# Design review: a nanobody against an oyster C-type lectin domain protein

The starting design was a 118-residue nanobody (VHH) modelled against a C-type lectin domain-containing protein from oysters (Ostreidae). All structures and binding effects described here were computed, and none was measured.

Target sequence: MKHTNIFVFLLFSLSTTKAYSVRRQDPGTPHGGVQCPHLFYRGQNTCYRVVRIQATWPEALAYCEAYRAELAIIQSAEEQKFLENYIKTEAASLSSHTFWLGASDVMTEGDWRWAVTLDQVTYQNWAQGAPNNGHNLAHCLHISGGSGFLWKDGNCENKHYFVCETLL

Starting nanobody: QVQLQESGGGLVQPGGSLRLSCIASGRTFDIYGMGWFRQVPGKERTFVSGILVGLGRTYYVNSVKGRFTISRDRAKNTVYLQMNSLKPEDTAVYYCAALDLSDVKYYWGQGTQVTVSS

Backbone model:
């Protein structure tokens, strides 16, 4: 409960600090039909696109930027589930393939961060035994329907499909 | 390949302001994002704020949101961190970092000291 006037409420809100600064702004469910860009699929507060080109992780970042989007991030179990369902239904022919997402530990081994927010990954969905830093070359995050969409680390130079994301 | 030089640190009283600058030089055209990290002695570097150089989108850790503002001047390859309403807990060495897509590496400056004390 707030036992507070407006002034105290504002200070309390600032002092309780939520992680909104490391997450894209969620505008809520739009009323009146804000639409996703061409070829993007509408999520709750974001738009997604599986790009049907295989690219290295840095190329995927650049491709998404060309569409005024970013390599997709996952900050909750709800976002994870949505993205799984999106791939299975709207990109079904590719669902068993591998898709880049926007995290890496290239800054410091074992310290996984989203390229978009530059902050540490907090929600995690790693496959058992991952991340394993295979051959000291596995520094980039991917998922695959062939692995139940669990997270694995891979060599950033490998070419995979990828998911772009942008806010409404 | 990318060199980063911070400036603008110093001593300031609580409630005061400082503006940090980070100039990037060398091979800068593939920089995806730049940001600020800070380090208190005996602890690991922690993220403060970042900006995507091309998109201009900005990000902040919760403890600085509303007090710090990151911005860029693309013509000068420079990123700024305007720090307002400074608190003693903001005391740290501030490091500029950049993610270079050409080699998929982060590059670091040497750091600038910010001290907030009465």
């Amino acid at each position: 409960m707030k036992h507070t006037n407006i002034f105290v409420f504002l200070l309390f809100s600032l002092s309780t600090t939520k992680a909104y600064s490391v997450r894209r702004q969620d505008p809520g469910t739009p009323h009146g039909g804000v639409q996703c860009p061409h070829l993007f699929y509408r999520g709750q507060n974001t738009c997604y696109r599986v790009v049907r080109i295989q690219a290295t992780w840095p190329e995927a970042l650049a491709y998404c930027e060309a569409y005024r989007a970013e390599l997709a991030i996952i900050q909750s179990a709800e976002e994870q589930k949505f993205l799984e369902n999106y791939i299975k239904t709207e990109a079904a022919s590719l669902s068993s393939h591998t898709f880049w997402l926007g995290a890496s530990d290239v800054m410091t081994e074992g310290d996984w961060r989203w390229a978009v927010t530059l902050d540490q990954v907090t929600y995690q969905n790693w496959a058992q035994g991952a991340p394993n830093n295979g051959h000291n070359l596995a520094h980039c995050l991917h998922i695959s329907g062939g692995s139940g969409f669990l997270w694995k680390d891979g060599n950033c130079e490998n070419k995979h499909y990828f998911v772009c994301e942008t806010l409404l | 390949q990318v060199q980063l030089q911070e400036s603008g640190g110093g001593l300031v009283q609580p409630g005061g302001s400082l503006r940090l600058s980070c100039i990037a030089s060398g091979r800068t055209f593939d920089i995806y994002g730049m940001g600020w990290f800070r380090q208190v002695p005996g602890k690991e570097r922690t993220f403060v704020s970042g900006i995507l150089v091309g998109l201009g989108r900005t990000y902040y850790v919760n403890s600085v949101k509303g007090r710090f503002t990151i911005s860029r001047d693309r013509a000068k390859n420079t990123v700024y961190l305007q720090m307002n309403s400074l608190k003693p807990e903001d005391t740290a060495v501030y490091y500029c970092a950049a993610l270079d897509l050409s080699d998929v590496k982060y590059y670091w400056g040497q750091g600038t000291q910010v001290t907030v004390s009465s």

Residues are numbered sequentially along each chain, not by an antibody scheme. The binder's CDR2 lay against target Glu65, Arg68, Glu70, Val116 and Thr117. Its CDR3 covered a largely hydrophobic patch of target Trp57, Pro58, Leu61, Val106, Met107 and Leu118, and CDR1 reached target Leu61 and Ala115. The binder's framework residues Phe37, Phe47 and Trp108 rested on target Met107, Leu118 and Asp119. Changes below are all in the binder.

Step 1. R57Y and L101W replaced CDR2's Arg57, salt-bridged to target Glu70 but close to the like-charged target Arg24, and CDR3's Leu101, which touched target Pro58 and Leu61. Computed binding dropped sharply, and no reliable pose emerged. Losing the salt bridge or crowding the leucine's site could have been responsible.

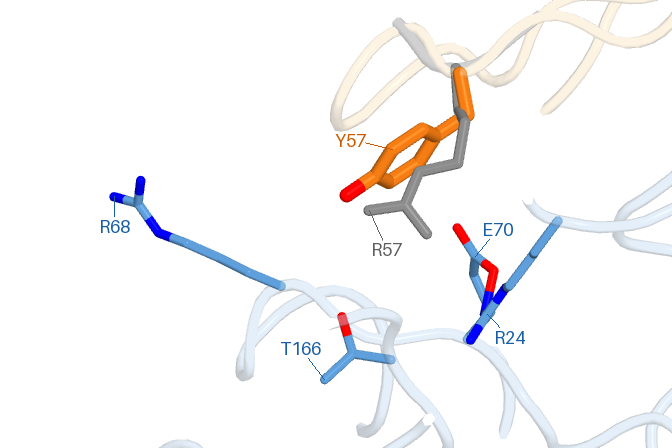
R57Y near target Arg24 and Glu70, with the old side chain gray, the new one orange and target residues blue. Each close-up shows one of several predicted models, with close polar atoms joined by dashes; the discussion ignores those that don't recur across predictions.

Step 2. Y32V, I51V and L55W came together. Tyr32 had contacted target Leu61 and Ala115, Leu55 had lain against target Glu65, Arg68 and Glu70, and Ile51 had no steady partner. The variant ranked far lower and could not be placed with confidence. Shrinking one contact residue while enlarging another may have spoiled the fit.

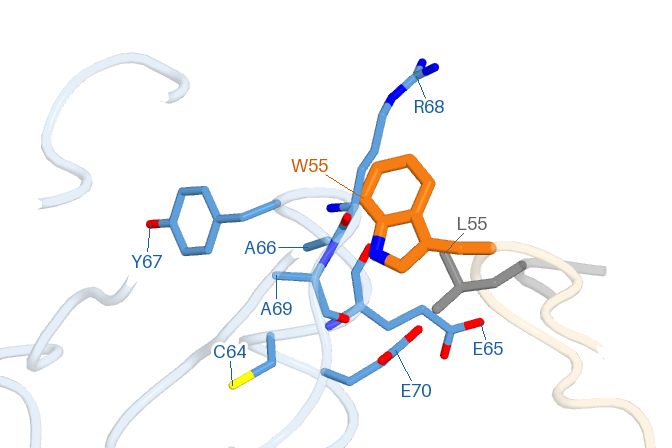
L55W beside target Glu65, Arg68 and Glu70.

Step 3. R57Q neutralized the partner of target Glu70, while L99F enlarged a CDR3 residue that grazed target Val106. This was a much poorer predicted binder, with an uncertain pose. Glutamine can hydrogen-bond but cannot form a salt bridge, a plausible cost alongside the added bulk.

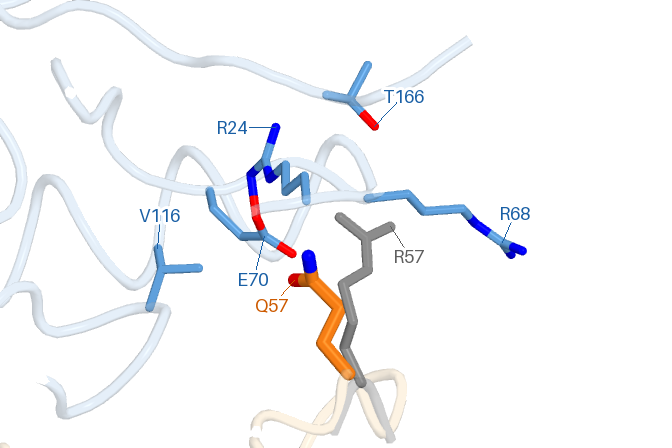
R57Q near target Arg24 and Glu70.

Step 4. Y59W and Y106L altered Tyr59, which sat on target Val116 and Thr117, and Tyr106, which covered target Val106, Met107 and Leu118. The pair was predicted to be severely damaging and gave no dependable pose. Either site may depend on tyrosine's particular shape.

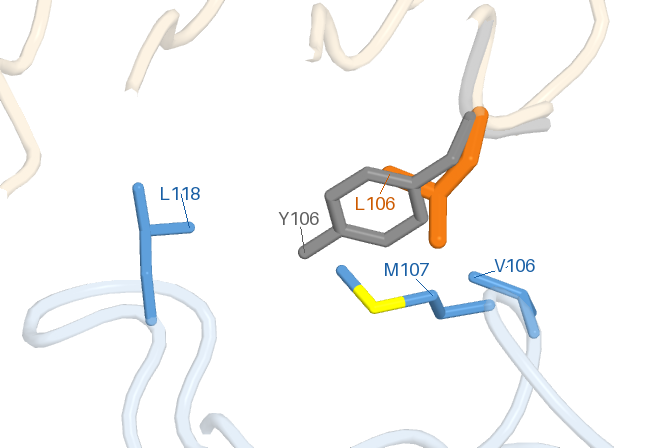
Y106L with target Val106, Met107 and Leu118.

Step 5. R57W and Y106N replaced the arginine paired with target Glu70 and the tyrosine over target Met107. The design was predicted to bind far worse, and its placement was unresolved. A small polar amide probably suits that hydrophobic patch poorly, though the lost charge could also explain the result.

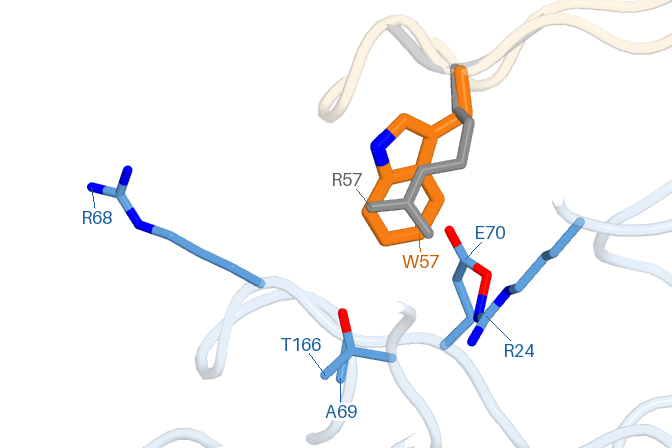
R57W near target Arg24, Arg68 and Glu70.

Step 6. G33L and G54R added side chains at Gly33 in CDR1, which had no steady contact, and Gly54 in CDR2, which skimmed target Glu65. Computed binding went up, and this variant became the current lead. In a shifted pose, Leu33 and binder Phe37 reached target Leu118, and Arg54 lay against target Glu65. Binder Tyr32 lost target Ala115, and binder Leu55 lost target Glu70. Added hydrophobic contact, a positive charge beside an acid, or both probably outweighed those losses.

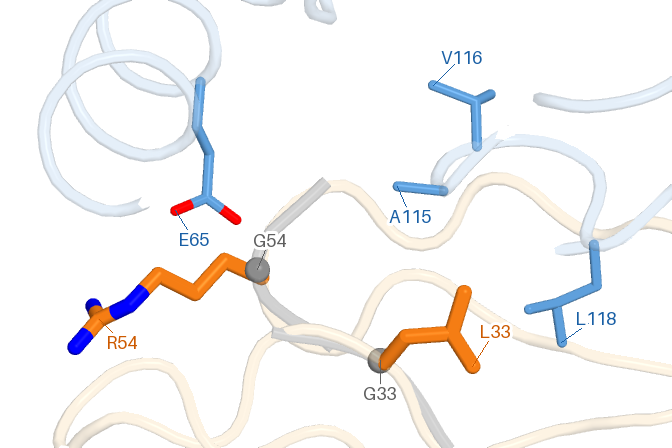
G33L and G54R with target Glu65 and Leu118.

Step 7. L33S and T58N changed the leucine on target Leu118 and a CDR2 threonine without a steady partner. The variant ranked far below the current lead. Ser33 hydrogen-bonded to the backbone of target Ala115, while Asn58 found no partner. The pose moved, and although other contacts formed, binder Phe37 left target Met107 and binder Phe47 left target Leu118. The new hydrogen bond apparently could not make up for the lost hydrophobic packing.

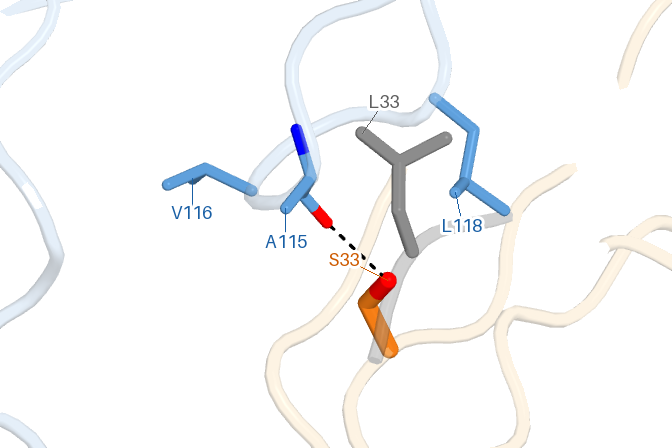
L33S with target Ala115, Val116 and Leu118.

Step 8. D100S and S102R changed two CDR3 residues, neither in steady contact with the target. They were predicted to be highly damaging, leaving no trustworthy pose. Contacts did not explain this, though the loop's shape or charge may have mattered.

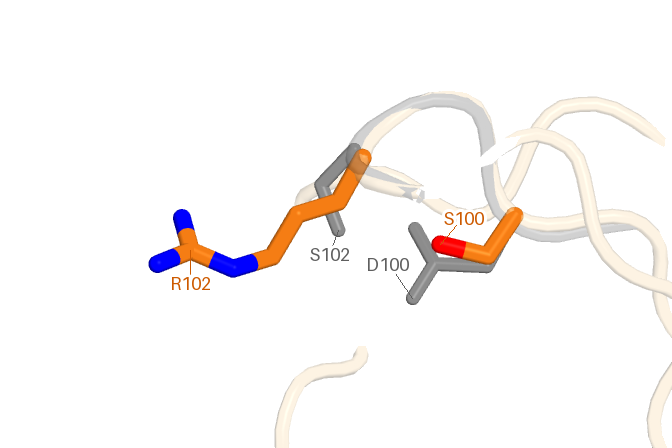
D100S and S102R, with no target residue close enough to draw.

Step 9. G56N, R57Q and Y59V altered CDR2, where Gly56 had no steady contact, Arg57 paired with target Glu70, and Tyr59 covered target Val116 and Thr117. Computed binding fell steeply, and the model settled on no clear pose. The salt bridge and aromatic ring were removed together, so either loss might account for it.

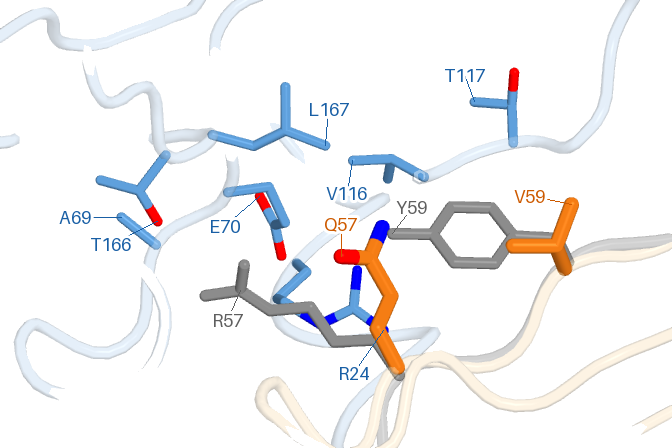
R57Q and Y59V near target Glu70, Val116 and Thr117.

Step 10. Y59K and Y106F replaced the tyrosines on target Val116 and Thr117 and on target Val106, Met107 and Leu118, respectively. The result was a far poorer predicted binder with no reliable placement. Phenylalanine keeps the ring, making lysine the likelier cause, but the two were not separated.

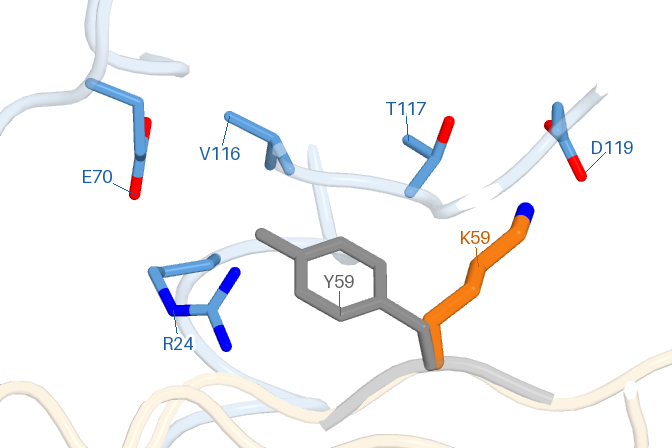
Y59K near target Arg24, Val116 and Thr117.

Step 11. D30S and M34V changed two CDR1 residues that lacked steady target contacts. The design was predicted to bind better and became the current lead. The pose shifted, yet neither new residue engaged the target steadily. Contacts gave no explanation, and the effect may have come indirectly through the loop.

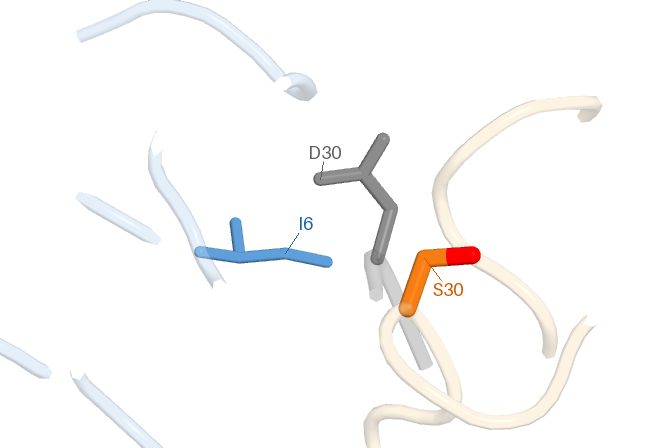
D30S with target Ile6.

Step 12. Y32L, G35F and L101H were combined. Tyr32 now touched target Leu61 and Glu65, Gly35 brushed target Leu118, and Leu101 sat on target Pro58 and Leu61. The variant ranked much lower, with an uncertain pose. Poorer coverage of target Leu61 or crowding at the former glycine were both possible causes.

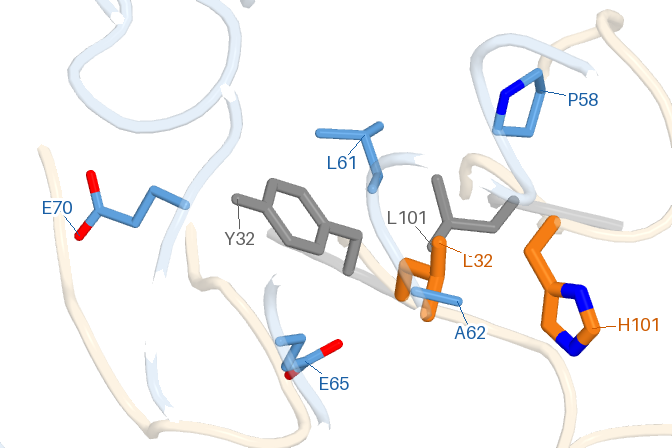
Y32L and L101H with target Pro58, Leu61 and Glu65.

Step 13. I51L and L101H changed Ile51, which had no steady partner, and the leucine on target Pro58 and Leu61. Computed binding went down heavily, and no convincing pose was found. Since I51L is conservative, the more polar histidine on a hydrophobic surface was the stronger suspect.

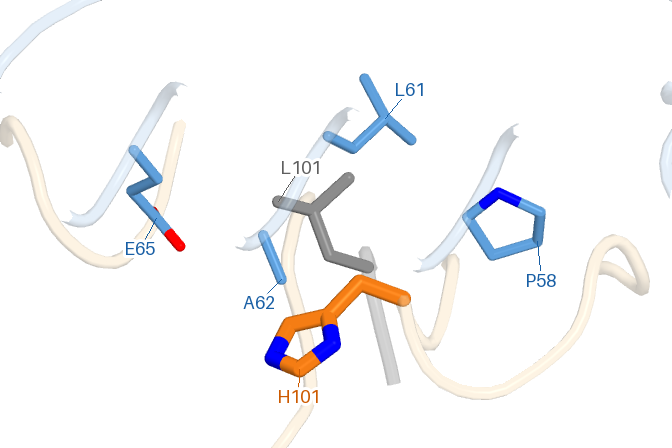
L101H with target Pro58 and Leu61.

Step 14. Y32E, L33F and L55N replaced Tyr32 on target Leu61 and Glu65, Leu33 on target Leu118, and Leu55 on target Glu65 and Arg68. The design was predicted to bind much worse and could not be reliably positioned. Glu32 might repel target Glu65, while the other changes may have disturbed the packing.

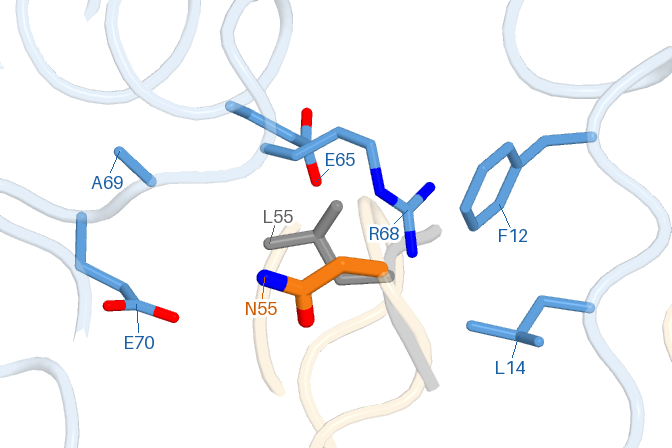
L55N beside target Glu65 and Arg68.

Step 15. F29L, L33I and T58W changed the leucine on target Leu118 and two residues without steady contacts, Phe29 in CDR1 and Thr58 in CDR2. The set was predicted to be advantageous and became the current lead. Ile33 touched target Val116 as well as Leu118, Trp58 lightly met target Gln25 and Pro27, and Leu29 had no steady partner. As the pose shifted, binder Arg57 stopped packing against target Glu70 but kept its salt bridge. Isoleucine's branched shape may have fitted the patch better, though no change was isolated.

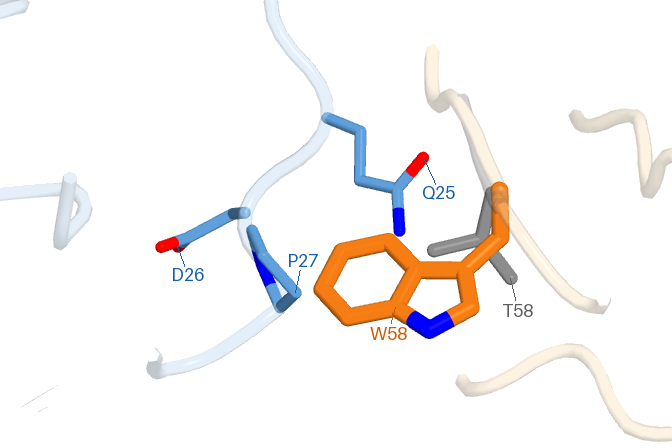
T58W near target Gln25 and Pro27.

Step 16. R54K and Y59D replaced Arg54, by now salt-bridged to target Glu65, and Tyr59, which contacted target Arg23, Arg24, Val116 and Thr117 and hydrogen-bonded to target Glu70. The variant ranked far lower, without a dependable pose. Lysine keeps the charge, so losing tyrosine's ring and hydroxyl seemed the likelier cause.

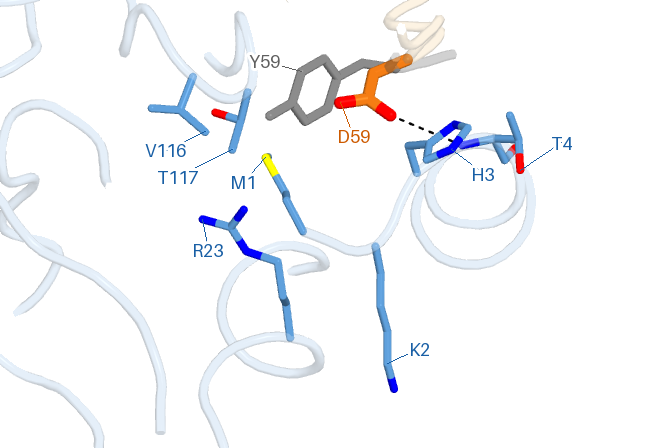
Y59D near target Arg23, Val116 and Thr117.

Step 17. R54Y and L55Y replaced the arginine paired with target Glu65 and the leucine against target Glu65 and Arg68. This was a much poorer predicted binder, and its pose was unresolved. Two neighbouring rings may have crowded the site, besides removing a salt bridge.

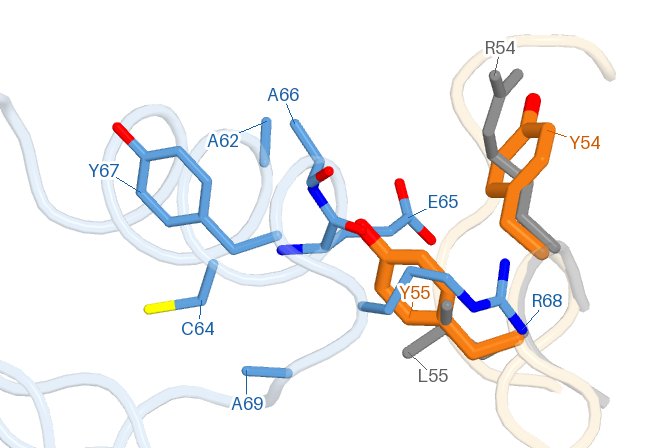
R54Y and L55Y beside target Glu65 and Arg68.

The best design came from step 15 and differed from the start by F29L, D30S, G33I, M34V, G54R and T58W. It was predicted to bind far better than the starting nanobody, with a confidently modelled interface.

Final nanobody: QVQLQESGGGLVQPGGSLRLSCIASGRTLSIYIVGWFRQVPGKERTFVSGILVRLGRWYYVNSVKGRFTISRDRAKNTVYLQMNSLKPEDTAVYYCAALDLSDVKYYWGQGTQVTVSS

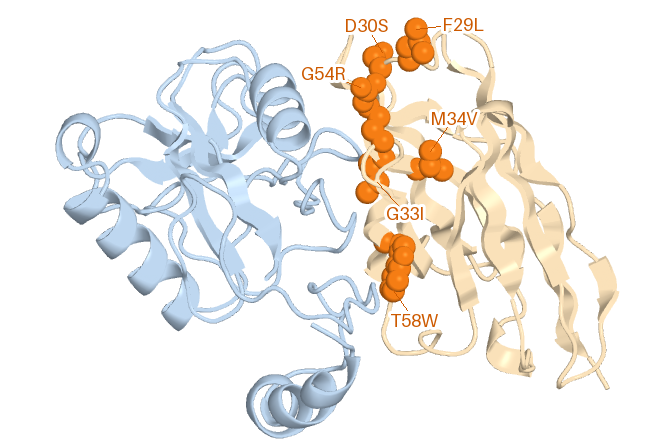
The final complex, with the target pale blue, the binder pale orange and side chains that differ from the start as orange spheres.

Every step combined changes, so preferences at individual positions remain inferences. The predictions favored hydrophobic coverage of the target's nonpolar surface. Binder Ile33 covered target Val116 and Leu118, binder Tyr32 and Leu101 shared target Leu61, and binder Tyr106 spanned target Val106, Met107 and Leu118. The binder's Phe37, Phe47, Val104 and Trp108 completed this face but were never varied.

At the acidic edge, the predictions favored arginines at binder positions 54 and 57, pairing with target Glu65 and Glu70, with Leu55 between them. Binder Arg57 also hydrogen-bonded to target Thr166 and the backbone of target Arg68. Binder position 59 appeared to need tyrosine, whose ring packs while its hydroxyl can reach target Glu70.

The predictions argued against removing those positive charges, replacing the tyrosines at binder positions 32, 59 and 106, putting polar residues at 33, 55 or 101, or adding large rings at 55 or 101. They favored keeping these contacts and adding modest hydrophobic bulk beside target Val116 and Leu118.